Client: The target is a CheW-like domain-containing protein: MEKMPKRDEEKKENRFLVFILQSKRFGIELTKIREITKPLPFARLPGAHHYVQGLGNLRGEIIPILSLRKRLNIEGEEKNQQLIIIISKDISYGLLVDKIDGIYQVKEKTSKAINSFFSKGVETSFLSGVAEIKGKDTILIDSDKLIEINE
The starting minibinder is: MRETELRRFMRAVRRNQKRQVRFARRMLREGASEAETRRRAKEEFGDELVAAVIVSLWELLKQQQQ

Structure prediction before any mutation:
């Protein structure tokens, strides 16, 4: 078996999409990313959890649009200039973020505590660790836990 | 809406999307208000969460007409 196809798959497995929200860097495994697009128009969804902005139409597919800021339970301005479409098991959802930074390979997580990056009251149950990428701390997100119930 | 229902809710939207979109489109064609759309959706589908989805779809389709 030629090694080239395996190398491409290994690079993808260890790669993260890095993006910005309110001056902090976040990362999601590239294998979970379906696409990156401009923010979709959306309509509110009455009765939905506070971090669900509403429903949008991605080329005929209805998907929920989520605010990462609200999911973290932090205050402040969102620029919401990019929409990341994420696959979590059998569903897709959109995540509004401020800016895409790039795609980078991650070898190891650091031992830094996630709580050191946030004030009290911030929801961190869906954050899986911290990695140093391009000399900067990047907070890693478990995209499956992002849309699940905290216990 | 309870947090335990979020993934279940998303699956319900995906499972029956075509019927829900068709209903929302009909409400828009008939000139139904938001309140009327929600009331009729609750009657047709028997589920308050599905009715909320249909109101959201109706609003989304209304935006696309402009």

Consultant: All structures and binding effects here come from computation, not measurement.

Client: With the starting design as the reference, would Met10Leu + Ala12Val + Lys18Arg likely compromise the binder's hold?

Consultant: Yes, it likely would. Leu10 meets target Pro64 and Ile91 as methionine does, and positions 12 and 18 have no lasting contact either way. However, binder Arg14 loses its salt bridge to target Asp90, and binder Gln17 its hydrogen bond to target Gly60, which may explain the decline.

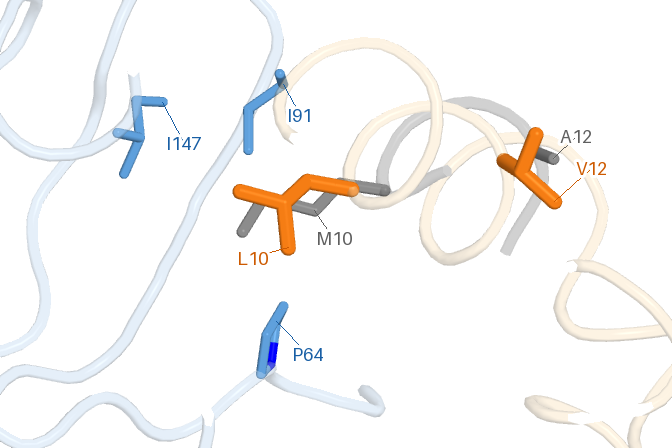
Met10Leu + Ala12Val with target Pro64, Ile91 and Ile147, showing old side chains in gray, new ones in orange and target residues in blue. These views use one predicted model apiece and draw its polar contacts as dashes; the description keeps to bonds found in a majority of the models.

Client: Is Met1Phe + Leu60Ala expected to keep, gain or lose binding?

Consultant: It is likely to lose a great deal. In the reference, Met1 makes a backbone hydrogen bond with target Gly47 and touches Ala48, while binder Leu60 rests against target Phe42 and Gly56. The variant cannot be placed reliably, but alanine may be too small to cover that patch.

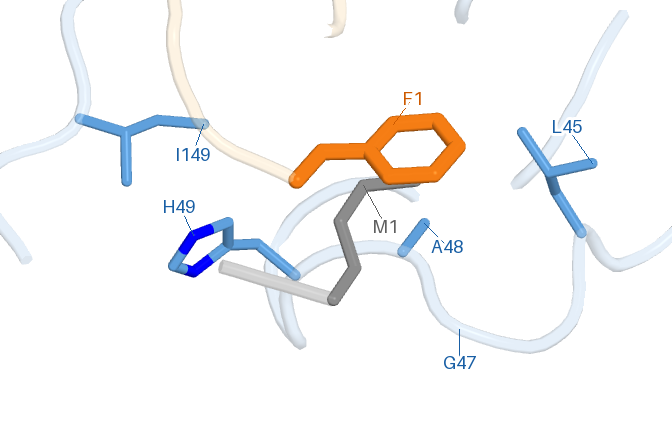
Met1Phe with target Gly47, Ala48 and His49.

Client: Does Met1Gln + Thr4Ser + Arg14His leave binding unchanged?

Consultant: No, predicted binding goes down. Gln1 lets go of target Gly47 and Ala48, while Ser4 still meets target Ile149. His14 trades arginine's salt bridge and hydrogen bond with target Asp90 for contacts with Ile91 and Ser92. Shorter and mostly neutral, histidine is plausibly a poorer partner for aspartate.

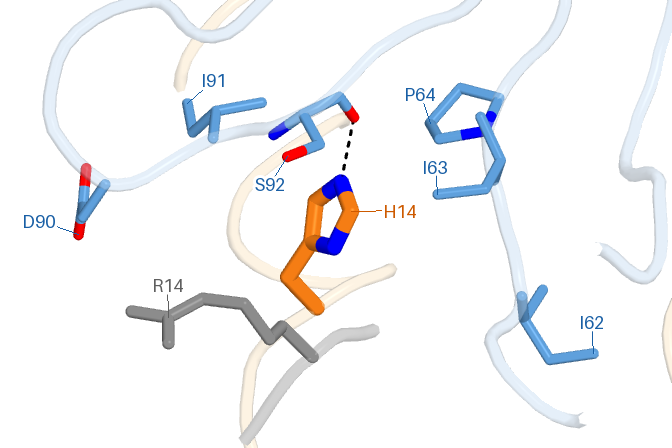
Arg14His with target Asp90, Ile91 and Ser92.

Client: Give a verdict on Arg7Gln + Glu34Asp: tighter, looser or the same?

Consultant: Looser, by prediction. The reference's Arg7 hydrogen-bonds to target Ser88, pairs with Asp90 and Glu148, and lies against Ile91 and Ile147. Binder Glu34 pairs with target Arg44. Glutamine lacks the charge and aspartate has less reach, which could weaken those pairings, though the new arrangement is uncertain.

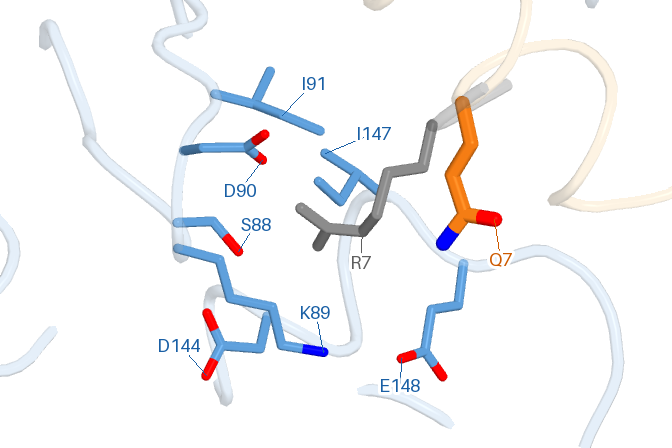
Arg7Gln with target Ser88, Asp90 and Glu148.

Client: Would Glu3Asn + Leu60Tyr likely weaken the hold?

Consultant: Yes, probably severely. The reference has Glu3 against target Ile149 and Leu60 against target Phe42 and Gly56. A bulky tyrosine might alter how the binder's third helix sits, but there is no dependable placement to confirm that.

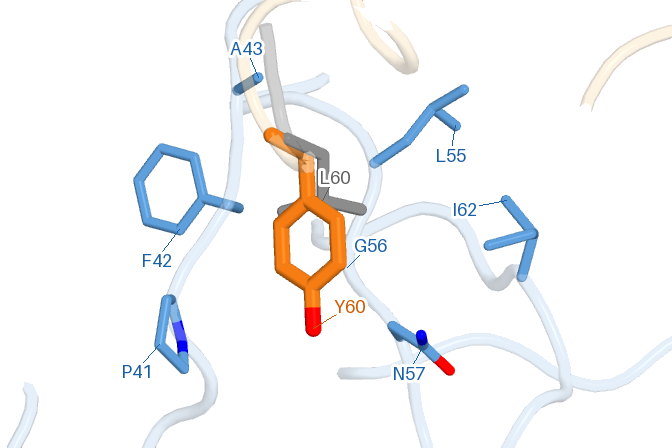
Leu60Tyr laid onto the reference pose, with target Phe42, Gly56 and Asn57.

Client: Should Arg7Glu + Val21Ala + Gln63His keep, gain or lose binding?

Consultant: A large loss is expected. Glu7 puts a negative charge where arginine pairs with target Asp90 and Glu148, so repulsion is plausible, though the variant's position is unresolved. In the reference, Gln63 hydrogen-bonds to the backbone of target Phe42, a link that may also suffer, while binder Val21 has no regular partner.

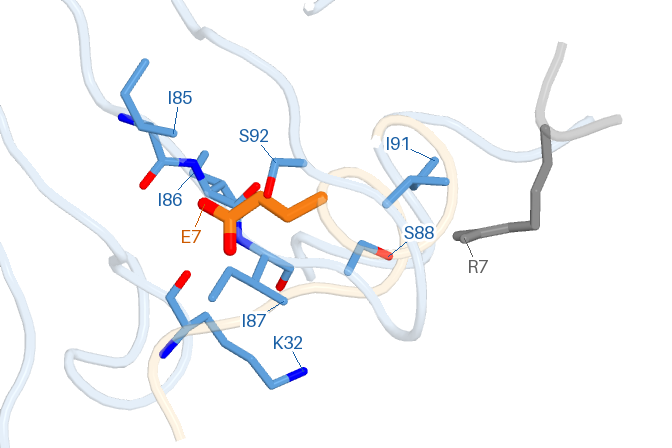
Arg7Glu laid onto the reference pose, with target Ser88, Ile91 and Ser92.

Client: Does Thr4Ser + Phe9Leu + Lys42Leu leave binding as it is?

Consultant: No, predicted binding goes up, and this design becomes the reference. Position 4 shifts from target Ile149 to Glu148 and gains a hydrogen bond to the backbone of Ile147. Leu9 only grazes target Leu45, where phenylalanine sits closely, and Leu42, in the binder's second helix, stays off the interface. The new bond may help, but no replacement can be credited alone.

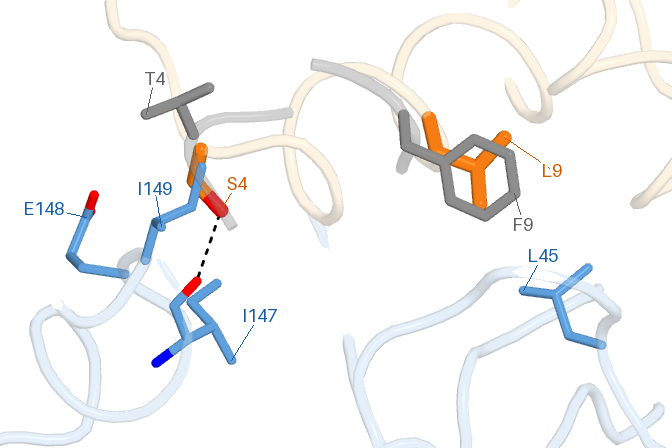
Thr4Ser + Phe9Leu with target Leu45, Ile147, Glu148 and Ile149.

Client: What is the verdict on Gln20Phe + Gln64Glu: tighter, looser or the same?

Consultant: Much tighter in the prediction, so both replacements join the reference. Position 20 has no persistent target contact before or after, and position 64 only brushes target Asn57 either way. Binder Val55 gains contact with target Pro46, while binder Leu6 leaves target Pro64. These small shifts do not explain so large a gain.

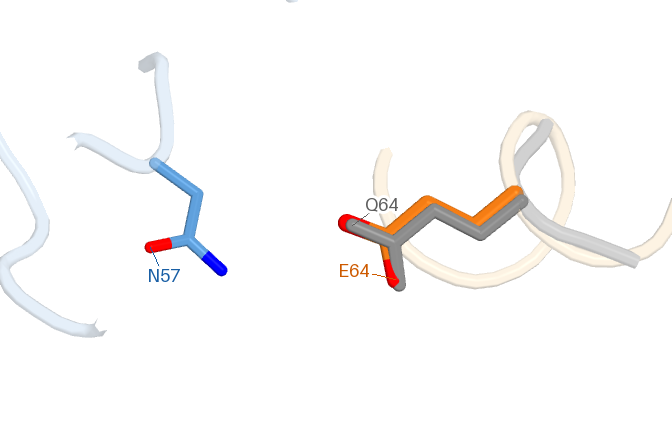
Gln64Glu with target Asn57.

Client: Would Met10Ile + Gln63Arg likely compromise this new reference's hold?

Consultant: Yes, that is likely. Met10, in the binder's first helix, now reaches target Leu55, Ile63, Pro64 and Ile91, whereas isoleucine keeps only Pro64 and Ile91. Its branching near the backbone may suit this hydrophobic patch poorly. Binder Arg63 preserves the hydrogen bond to target Phe42.

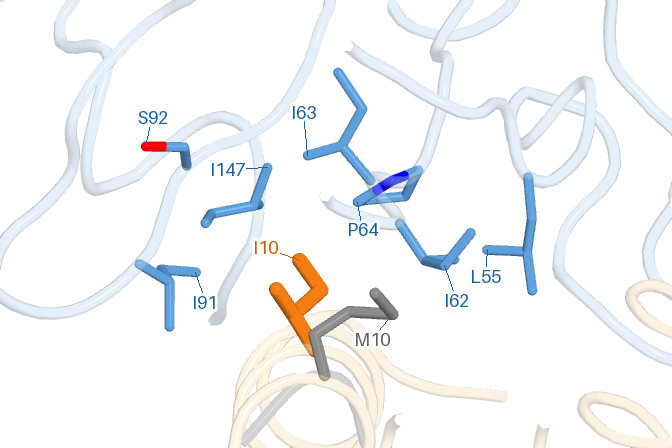
Met10Ile with target Leu55, Ile63, Pro64 and Ile91.

Client: Is Met10Ile + Arg14His expected to keep, gain or lose binding?

Consultant: It is likely to lose heavily. Ile10 gives up target Leu55 and Ile63, though it picks up Ile147. His14 keeps the hydrogen bond to target Asp90 but not the salt bridge, and binder Glu34 parts from target Arg44. Losing these charge pairs may deepen the decline.

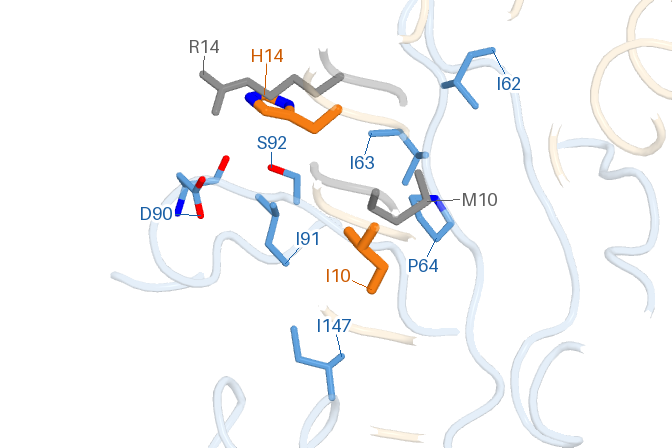
Met10Ile + Arg14His with target Pro64, Asp90, Ile91 and Ile147.

Client: Is binding unchanged by Met10Ile + Val21Glu + Val53Ile?

Consultant: No, modelled binding falls. Ile10 again retains only target Pro64 and Ile91. Val53 sits against target Leu55, but the larger isoleucine merely skims it and Leu45. Glu21 brings a charge to the edge of hydrophobic target Ile62. Any of these could contribute.

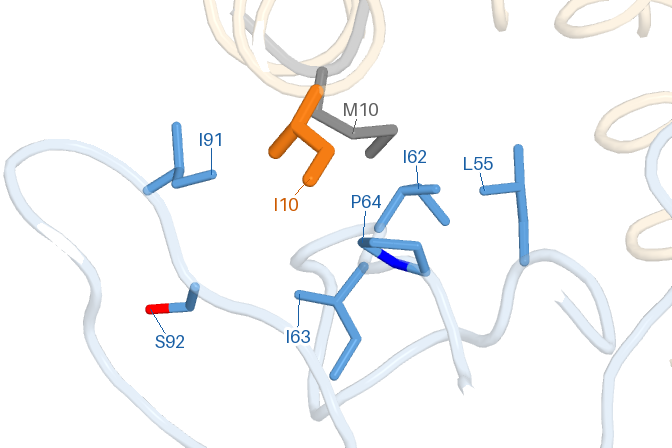
Met10Ile with target Leu55, Ile62, Pro64 and Ile91.

Client: Tighter, looser or the same for Arg7Asn + Glu59Tyr?

Consultant: Far looser, as computed. Asn7 still touches target Ile91 but loses the hydrogen bonds to Ser88, the salt bridge to Glu148 and the contact with Ile147. Tyr59 hardly reaches target Ala43, which glutamate rests against. Short, neutral asparagine probably cannot sustain arginine's network.

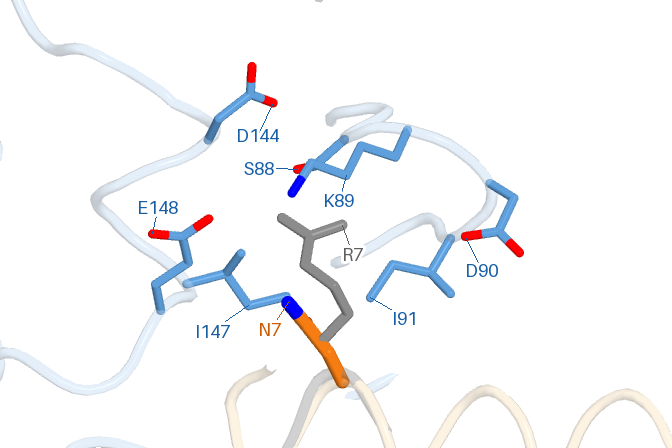
Arg7Asn with target Ser88, Ile91, Ile147 and Glu148.

Client: Would Met10Ile + Arg14His + Val21Glu likely loosen the hold?

Consultant: Yes, probably by a lot. Ile10 loses target Leu55 and Ile63, and Glu21 just brushes target Ile62. His14 leans on target Ile91, giving up both the salt bridge and the hydrogen bond to Asp90.

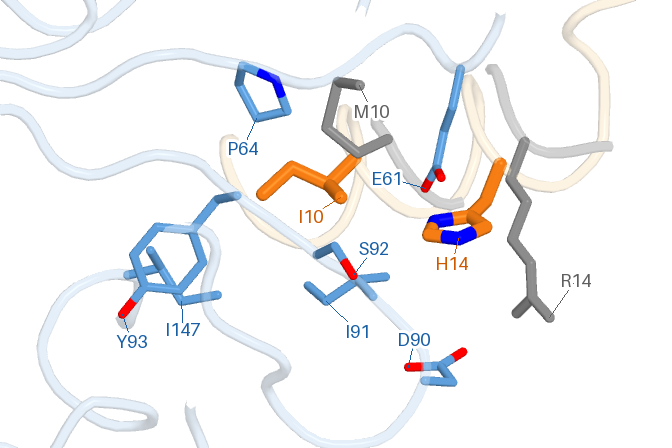
Met10Ile + Arg14His with target Pro64, Asp90 and Ile91.

Client: Do you expect Arg11Lys + Leu60Tyr + Glu64Lys to keep, gain or lose binding?

Consultant: It is likely to lose binding. Lys11 preserves the salt bridge to target Asp90. Tyr60 keeps target Phe42 and Ala43 and exchanges Gly56 for Pro41 and Asn57, while binder Gln63 loses its hydrogen bond to target Phe42. Lys64 reverses a charge and drops a faint contact with target Asn57. The ring may displace that hydrogen bond, but the charge reversal could matter too.

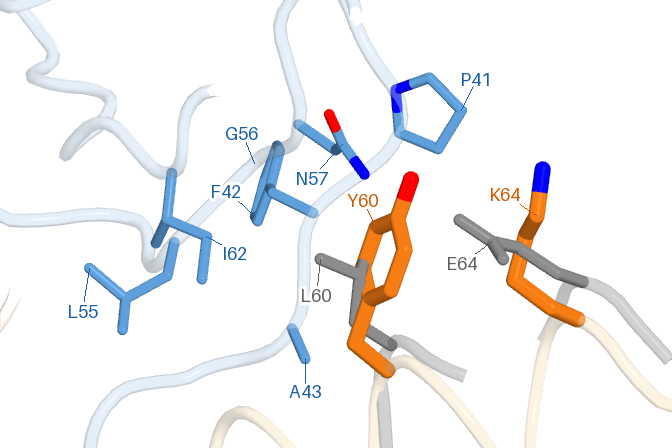
Leu60Tyr + Glu64Lys with target Pro41, Phe42, Ala43 and Asn57.

Client: Does Met10Ile + Val21Glu leave binding unchanged?

Consultant: No, predicted binding drops. Ile10 again lacks target Leu55 and Ile63, and Glu21 grazes target Ile62. The earlier design with this pair plus Arg14His suffers a larger loss, which points to a cost from histidine itself, probably through the broken pairing with target Asp90.

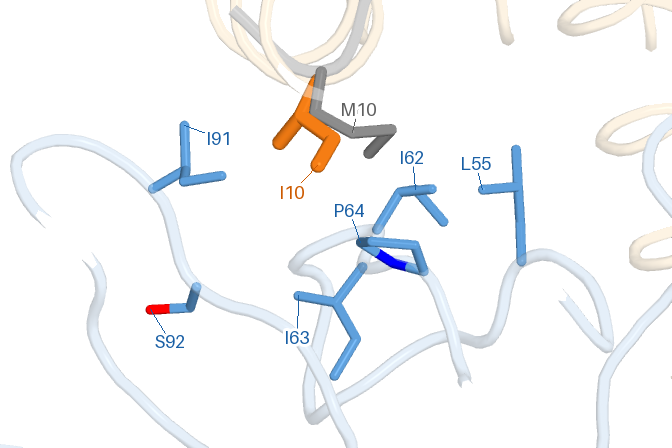
Met10Ile with target Leu55, Ile63, Pro64 and Ile91.

Client: Give a verdict on Leu9Ile + Met10Ala: tighter, looser or the same?

Consultant: About the same in the prediction, so the reference stays. Ala10 keeps only target Pro64 and Ile91, as isoleucine does, so shorter reach alone cannot explain the earlier losses. Ile9 sits more fully against target Leu45, and binder Leu6 gains target Pro64 and Leu66. Alanine may leave room for neighbours to compensate.

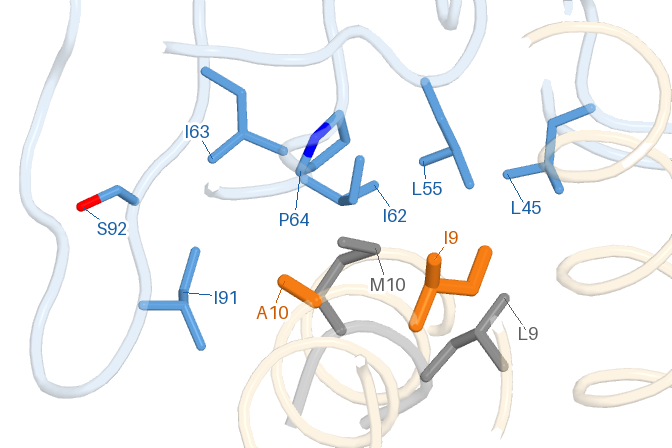
Leu9Ile + Met10Ala with target Leu45, Pro64 and Ile91.

Client: Would Leu6Met + Val55Pro likely compromise the hold?

Consultant: Yes, a severe weakening is predicted. Met6 settles against target Val52, where leucine lightly touches Val52, Pro64 and Leu66. Pro55 loses valine's contact with target Pro46, which binder Ala52 also leaves. Binder Ser56 loses its hydrogen bond to target Ala43, and binder Glu34 its salt bridge to target Arg44. Proline lacks the backbone hydrogen that helices rely on, so it may distort the third helix.

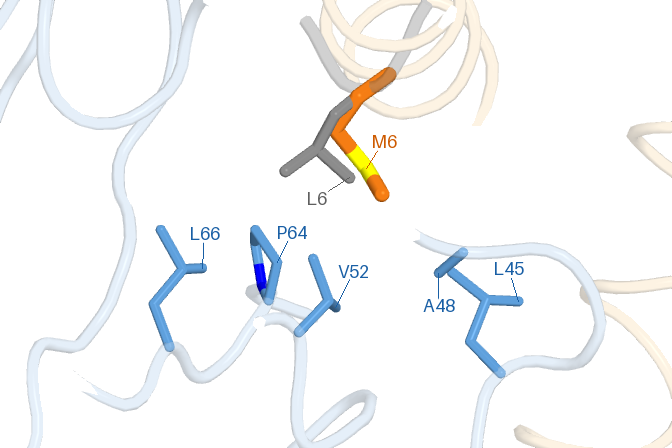
Leu6Met with target Val52, Pro64 and Leu66.

Client: Which design comes out best overall?

Consultant: The one carrying Thr4Ser + Phe9Leu + Gln20Phe + Lys42Leu + Gln64Glu, predicted to bind far better than the start: MRESELRRLMRAVRRNQKRFVRFARRMLREGASEAETRRRALEEFGDELVAAVIVSLWELLKQEQQ

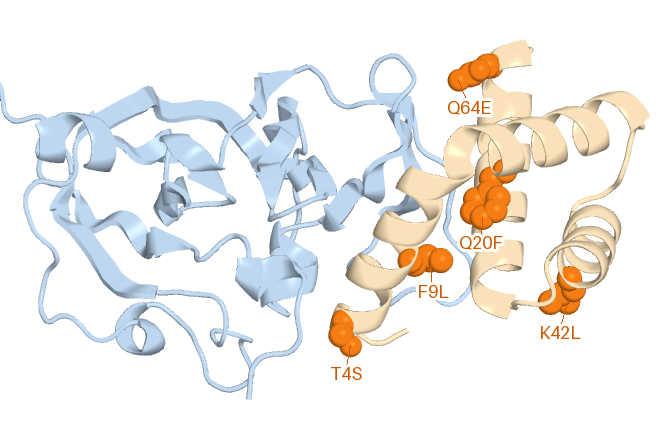
The final complex, with the target pale blue, the binder pale orange and side chains that differ from the start as orange spheres.

Client: What does this target want from a binder?

Consultant: On the binder's first helix, the predictions favor long, positive side chains: Arg7 for target Ser88 and Glu148, and Arg11 and Arg14 for target Asp90. Binder Met10 covers the hydrophobic patch around target Pro64 and Ile91, though alanine is tolerated alongside binder Ile9. Binder Gln17 hydrogen-bonds to the target backbone at Gly60 and Ile62.

On the third helix, they favor modest hydrophobic side chains, with Ala52 and Val55 against target Pro46 and Leu60 against target Phe42, plus hydrogen bonds from binder Ser56 and Gln63 to the target backbone. Acidic binder Glu34 complements target Arg44. Binder Phe20 and Glu64 are favored together, for reasons the contacts leave open.

Judging mostly from combined replacements, the predictions argue against removing the binder's positive charge at 7 or 14, and against leucine or isoleucine at 10, alanine or tyrosine at 60, and proline within the third helix.